# Designing a minibinder against a DUF1801 domain-containing protein

The target was a DUF1801 domain-containing protein from Bacillales: MFQAAARQPLFSFRMDLCISAQGVKMDPIREVIETLREIAKANMPGAHEFVYHDAINYKLHEASNRWICYITAHKNYVRLEFYFGANLSDPQKLLQGTGRRMRHVKIKTAEEARADEVAELIRQAWAEAQPIPADSPNENGLF

The starting design was a 76-residue minibinder: MKEVDLDRELTEKELKEVFRALIEKFGVNFSGLADYLIEIYGVNGVVVDDAIEYFMSHSDEDQSDEVKKEVDKVLN

Co-folded model of the target and the binder:
Amino acid sequence: MFQAAARQPLFSFRMDLCISAQGVKMDPIREVIETLREIAKANMPGAHEFVYHDAINYKLHEASNRWICYITAHKNYVRLEFYFGANLSDPQKLLQGTGRRMRHVKIKTAEEARADEVAELIRQAWAEAQPIPADSPNENGLF
Amino acid sequence: MKEVDLDRELTEKELKEVFRALIEKFGVNFSGLADYLIEIYGVNGVVVDDAIEYFMSHSDEDQSDEVKKEVDKVLN
């Protein structure tokens, strides 16, 4: 059942038309999402980006069951959600949530999306998702 | 009023009941959230607080206290 909700769909037909047909400026939430997609592409090279339930998801690669993070649009902000966010170092305290594993960042502007600390969280999540070689000693120390 | 135990692990059946009730009450427009979360974390690996976080990230409204009350009602 469809609901008239404040949350904006990521893949609506109108998104494709907003820039090219009328020269209308992108709304702030769409701008945040596009900025985060650029940052994710730069900091998770080779990750598989896909849409699932109105969220832009990232996993290790297309066939992998290791999902890393996702982006959802809300009325006044964007969530960048980390499936295993509790494992991330967060000295600037951007992460919210109290789950055993999940954490998110609320991002309201493209400038906030470009903060170095956001990219660093993404790089940490990407690094954590990488496979550990079978014969490796504890030198890589993720305890 | 009772408070739901946020660290309580959910069975597959319990997780599906929680998401069914939350979808009905708060009007999320797609199903399958429970099945997917089980796929990511494994059967019986999801705790209440992660389930709430996942639901809230896919919900149009930030209603944490009301969502917690509904989860408590379903589980207790």

The target site comprised several strands and their neighboring loops. The binder's second helix met the target's aromatic Y52, W67, Y83 and F84, while its third helix reached from the target's T98–M102 loop across strand residues including Y70, R79 and E81.

All structures and binding effects here were computed rather than measured, and may be mistaken. Each variant was made from the working design, meaning the best so far, and compared with it.

## 1. F30L, Y54H and S59V

In the binder, loop residue F30 lay against target H53, Y54 in the third helix touched target Y70 and M102, and the backbone of loop residue S59 hydrogen-bonded to target H74. Engineered into the starting design, F30L, Y54H and S59V tightened predicted binding, and this variant became the working design.

Binder H54 kept the tyrosine's contacts and added a hydrogen bond to target Y70. L30 still met target H53, while V59 only grazed target H74. The new bond may have helped, but this comparison could not separate the mutations.

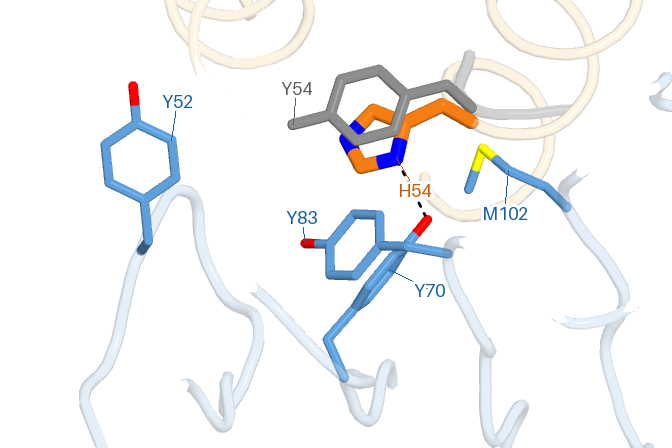
Binder mutation Y54H, with the old side chain in gray, the new one in orange, and target Y52, Y70, Y83 and M102 in blue. The close-ups each come from a single predicted structure, whose polar contacts are dashed; a bond that most other predictions lack is treated as absent in the text.

## 2. S57T

Binder S57, in the third helix, hydrogen-bonded to target Y70, touched target E81, and bonded through its backbone to target T72 and H74. Next to the working design, the S57T variant was predicted to bind far worse and was set aside.

Threonine rested against target Y70 and T72 without those hydrogen bonds. Although it retains a hydroxyl, its extra methyl group probably disturbed a close fit.

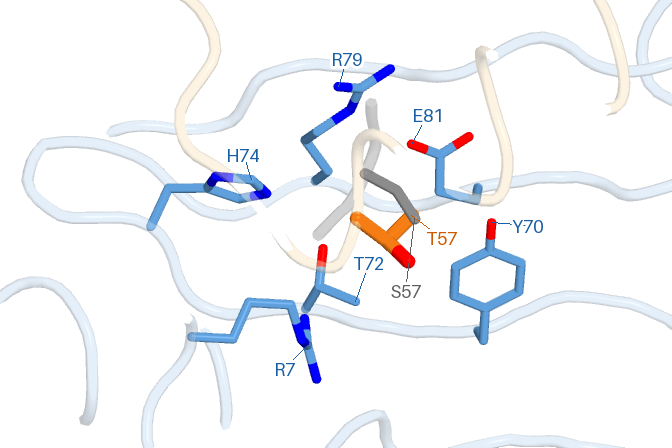
S57T beside target Y70, T72, H74 and E81.

## 3. G45K

The backbone of binder loop residue G45 hydrogen-bonded to target R101. With G45K present, the binder's hold was expected to loosen greatly, so glycine stayed.

The variant could not be placed reliably on the target. Glycine permits backbone angles that other residues resist, and lysine would bring positive charge near an arginine; either might have mattered.

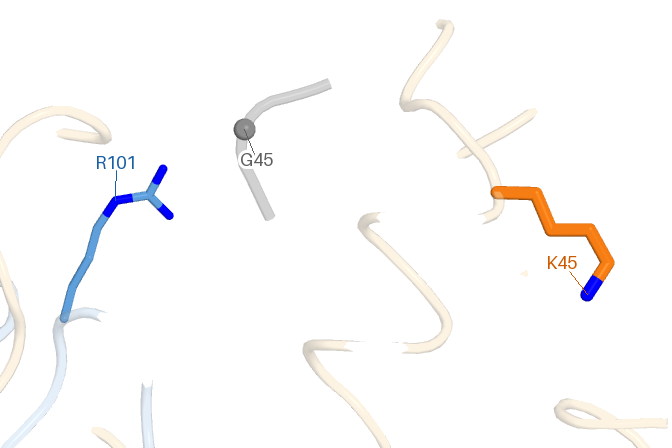
G45K near target R101, with the variant laid onto the earlier design's pose.

## 4. Y41F, D50L and M56R

Binder Y41, in the second helix, hydrogen-bonded to the backbone of target Y83. In the third helix, D50 bonded to the target backbone at R100, R101 and M102, and the M56 backbone bonded to target R79. Predicted affinity fell sharply following Y41F, D50L and M56R, and none was kept.

No dependable bound arrangement emerged. Removing the tyrosine hydroxyl or aspartate carboxylate could have cost hydrogen bonds, and the new arginine could have repelled target R79.

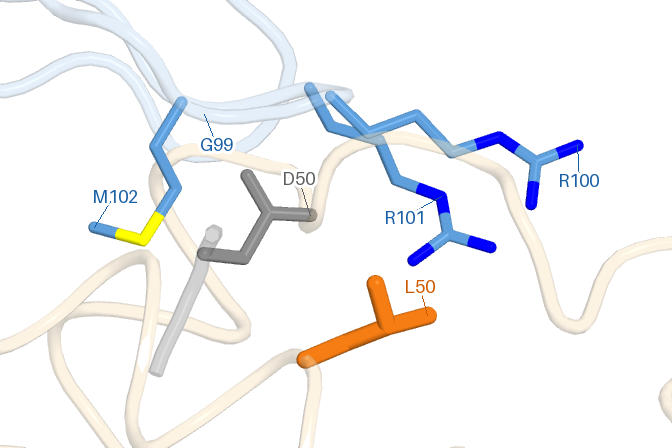
D50L beside target G99–M102, with the variant laid onto the earlier design's pose.

## 5. L30H

Binder L30 lay in a loop against target H53. Introduced into the working design, the L30H mutation strengthened computed binding and was carried forward.

Histidine touched both Y52 and H53 of the target and hydrogen-bonded to the latter. Elsewhere, binder D7 gained a salt bridge to target R100 and binder E39 a hydrogen bond to target W67, although binder D50 lost its salt bridge to target R101. A compact polar ring apparently suited this spot better than a branched hydrocarbon.

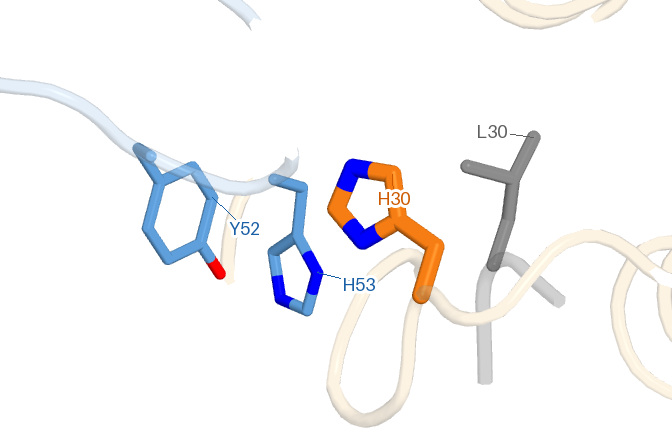
L30H beside target Y52 and H53.

## 6. H30A

Binder H30 now engaged target Y52 and H53. Compared with the working design, the H30A variant was predicted to bind much more weakly, and histidine was retained.

Alanine scarcely reached target H53. Binder L33 and H58 gained contact with that residue but did not compensate, suggesting that position 30 needed a side chain with more reach.

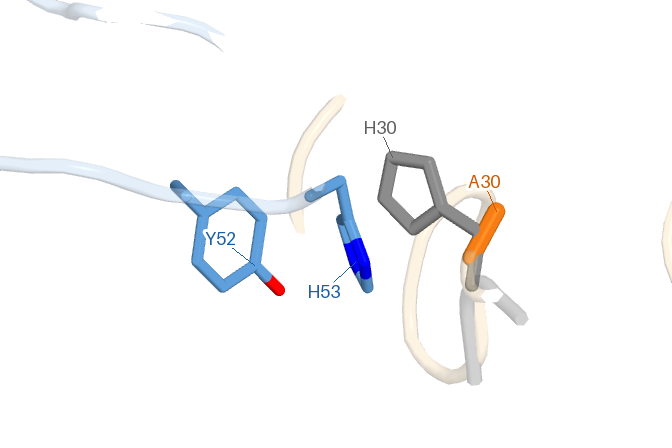
H30A beside target Y52 and H53.

## 7. E9D, N29I and E53R

In the binder's loops, E9 formed a salt bridge with target R100, and N29 brushed target H53. Binder E53, in the third helix, contacted target R79, E81 and M102 and hydrogen-bonded to target H104. With E9D, N29I and E53R present, the modelled hold loosened severely, and the variant was dropped.

Its position on the target was uncertain. Charge reversal near target R79 was a plausible cause, though the loop mutations could have contributed.

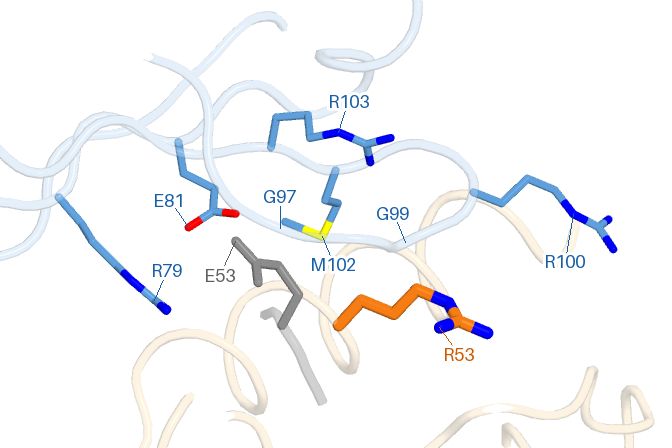
E53R near target R79, E81 and M102, with the variant laid onto the earlier design's pose.

## 8. H30Y

Binder H30 touched target Y52 and hydrogen-bonded to target H53. Following H30Y, predicted affinity decreased relative to the working design, which stayed unchanged.

Tyrosine kept only nonbonded contact with target H53, and binder E39 lost its hydrogen bond to target W67. Together with the leucine and alanine results, this suggested that histidine's particular size and polarity mattered more than bulk or aromaticity alone.

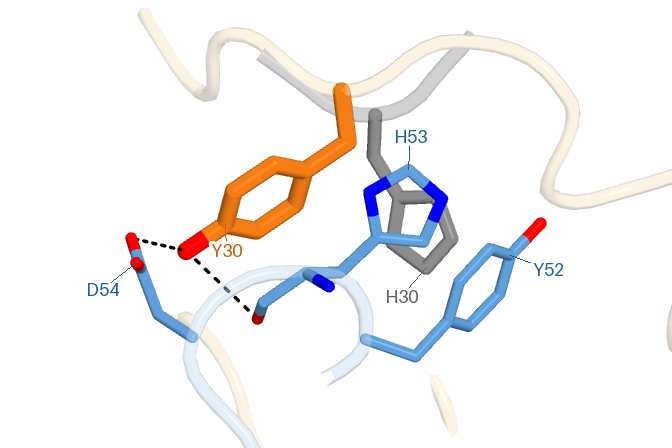
H30Y beside target Y52, H53 and D54.

## 9. M56L

Binder M56, in the third helix, made only glancing contact with target H74 and R79. Built into the working design, M56L loosened predicted binding and was not adopted.

Leucine skimmed the same residues, so its own contacts did not explain the result. The effect may have been indirect: neighboring binder S57 lost a hydrogen bond to target E81 and settled against target R79.

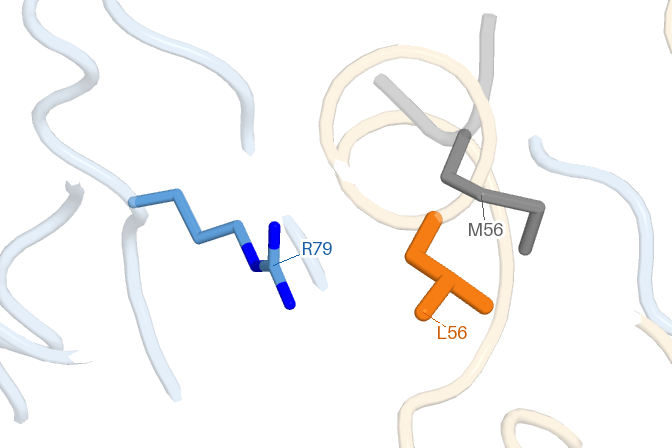
M56L beside target R79.

## 10. E39K, I40V and G45Y

In the binder's second helix, E39 hydrogen-bonded to target W67, and I40 nestled against target W67, Y83 and F84. Binder G45 lightly touched target R101. The variant carrying E39K, I40V and G45Y was computed to bind worse than the working design and was discarded.

Binder K39 met target W67 without the hydrogen bond, V40 kept isoleucine's partners, and the Y45 backbone bonded to target R101. Binder H30 switched its hydrogen bond from target H53 to target D54. The loss could not be assigned to any single mutation.

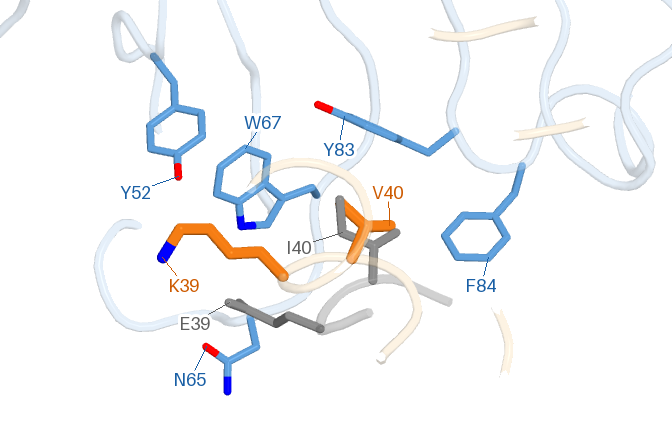
I40V and E39K near target N65, W67, Y83 and F84.

## 11. D7T, N29S and E53A

Binder loop residue D7 formed a salt bridge with target R100, N29 grazed target H53, and E53 engaged target R79, E81, M102 and H104. With D7T, N29S and E53A in place, the binder's hold was expected to weaken greatly, so none was retained.

Binder T7 hardly reached target R100, S29 had no lasting contact, and A53 touched only target M102. Removing the carboxylates probably cost useful polar interactions, although their separate contributions were unresolved.

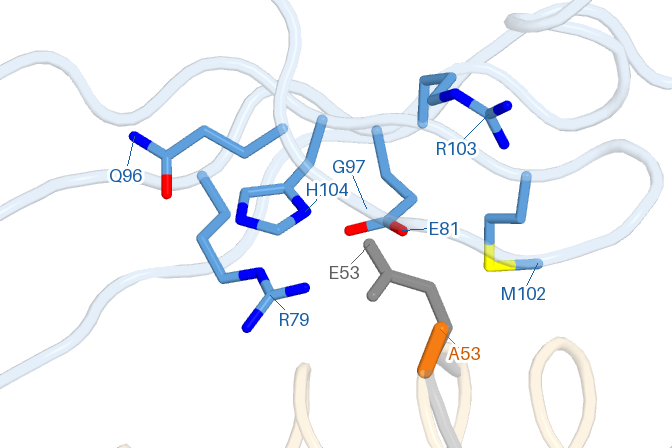
E53A near target R79, E81, M102 and H104.

## 12. Y36Q

Binder Y36, in the second helix, lay against target Y52, W67 and Y83 and hydrogen-bonded to the last. Predicted affinity increased following Y36Q, and the mutation joined the working design.

Glutamine preserved that hydrogen bond and the contacts with target Y52 and W67. Binder L33 and H58 came against target H53, while binder H30 lost its hydrogen bond there, so that bond appeared dispensable. A slimmer, flexible side chain may have let the binder settle more comfortably against the aromatic patch.

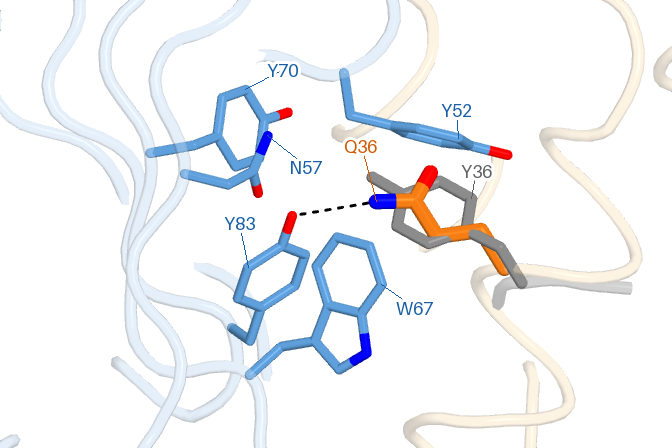
Y36Q among target Y52, W67 and Y83.

## 13. D50V

Binder D50 fitted against the target's G99–M102 loop, hydrogen-bonding to its backbone. Next to the working design, the D50V variant was predicted to bind far worse, and aspartate stayed.

No reliable complex was obtained. A carboxylate can accept hydrogen bonds from successive backbone NH groups, which valine's side chain cannot do. This isolated mutation therefore pointed to D50 as an anchor.

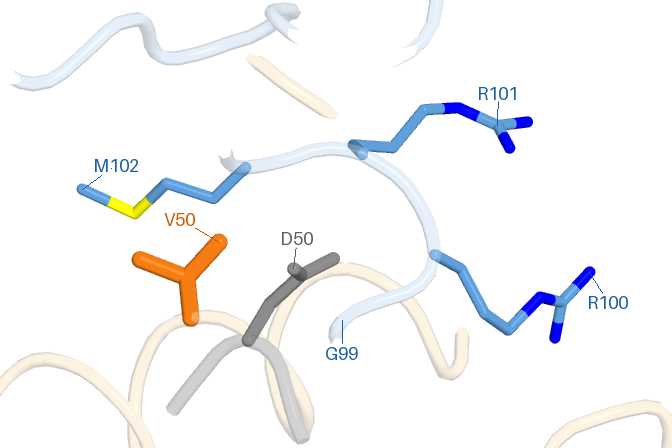
D50V beside target G99–M102, with the variant laid onto the earlier design's pose.

## 14. E9D, E53R and E61W

Binder E9, E53 and loop residue E61 formed salt bridges with target R100, R79 and K106, respectively. E53 also hydrogen-bonded to target H104, and E61 to target Y77. With E9D, E53R and E61W present, the computed hold loosened greatly, and the glutamates were kept.

Binder D9 preserved its salt bridge, but W61 found no stable partner. Binder R53 bonded to target T98 instead of H104 and placed positive charge near target R79. Lost charge pairing at positions 53 and 61 was a likely, though unisolated, cause.

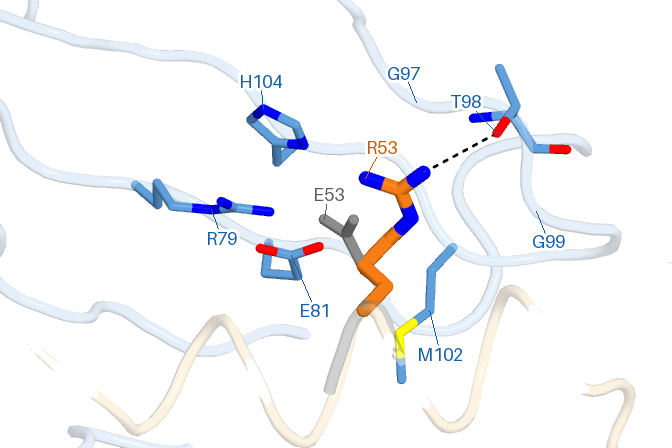
E53R near target R79, T98 and H104, with the old binder laid onto the new pose.

## 15. H54Y

Binder H54 touched target Y70 and M102 and hydrogen-bonded to the former. Following H54Y, which restored the starting residue, modelled affinity decreased, so histidine remained.

Tyrosine touched the same partners without the hydrogen bond. Binder M56 and S57 also lost bonds to target R79 and E81, respectively. This reversal isolated a benefit of histidine, whose smaller ring probably placed a nitrogen suitably for target Y70.

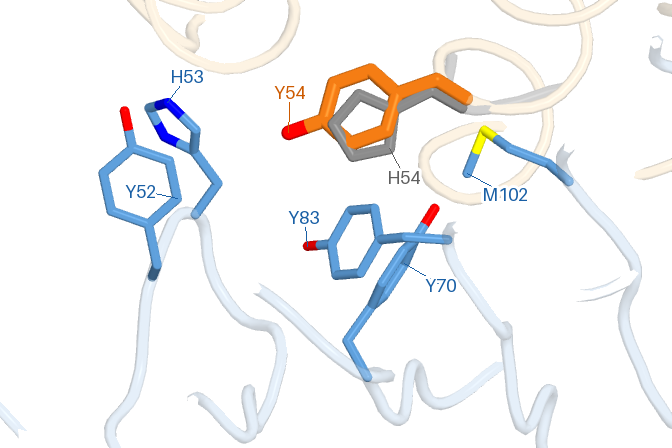
H54Y beside target Y70, Y83 and M102.

## 16. E9H, D50L and M56Y

Binder E9 paired with target R100, D50 bonded to the target's R100–M102 backbone, and the M56 backbone bonded to target R79. Engineered into the working design, E9H, D50L and M56Y greatly weakened predicted binding and were rejected.

The variant had no trustworthy placement. Loss of the aspartate might have sufficed, as D50V suggested, but the other mutations could also have contributed.

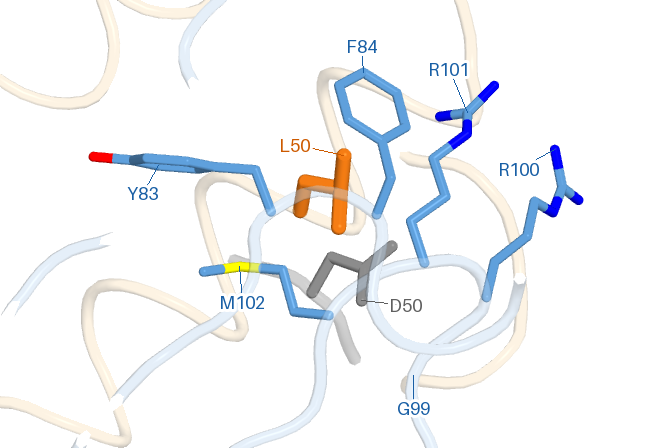
D50L near target Y83, F84 and G99–M102, with the variant laid onto the earlier design's pose.

## The final design

The best design overall was variant 12: MKEVDLDRELTEKELKEVFRALIEKFGVNHSGLADQLIEIYGVNGVVVDDAIEHFMSHVDEDQSDEVKKEVDKVLN

It carried F30H, Y36Q, Y54H and S59V relative to the start. Its predicted binding was far better, and its interface was modelled with confidence. S59V was never tested alone.

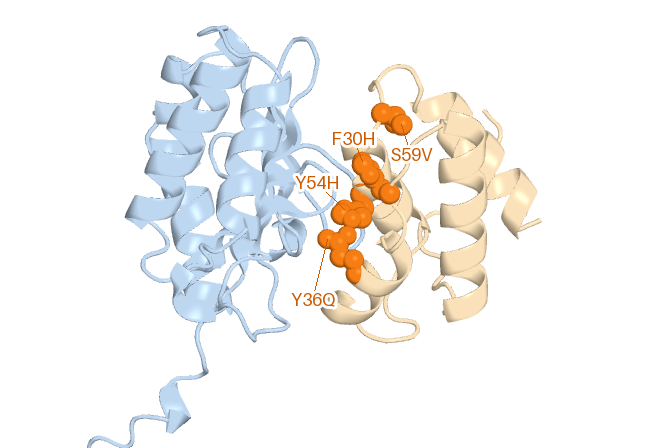
The final complex, with the target in pale blue, the binder in pale orange, and side chains that differ from the start as orange spheres.

## What this target wants from a binder

The predictions favored precise polar contacts from the binder's third helix: aspartate at 50 for the target's R100–M102 backbone, with histidine at 54 and a small serine at 57 for target Y70. They also favored histidine at binder position 30 beside target H53, and glutamine over tyrosine at 36, against the aromatic patch shared with binder I40 and Y41. Acidic binder residues at 7, 9, 53 and 61 complemented target R100, R79 and K106, although these were tested only in combinations.

On the binder, the predictions disfavored hydrophobic replacements for D50, threonine at 57, lysine in place of G45, leucine in place of M56, tyrosine at 54, and alanine, leucine or tyrosine at 30. Every variant that removed or reversed the charge of E53 also fared poorly.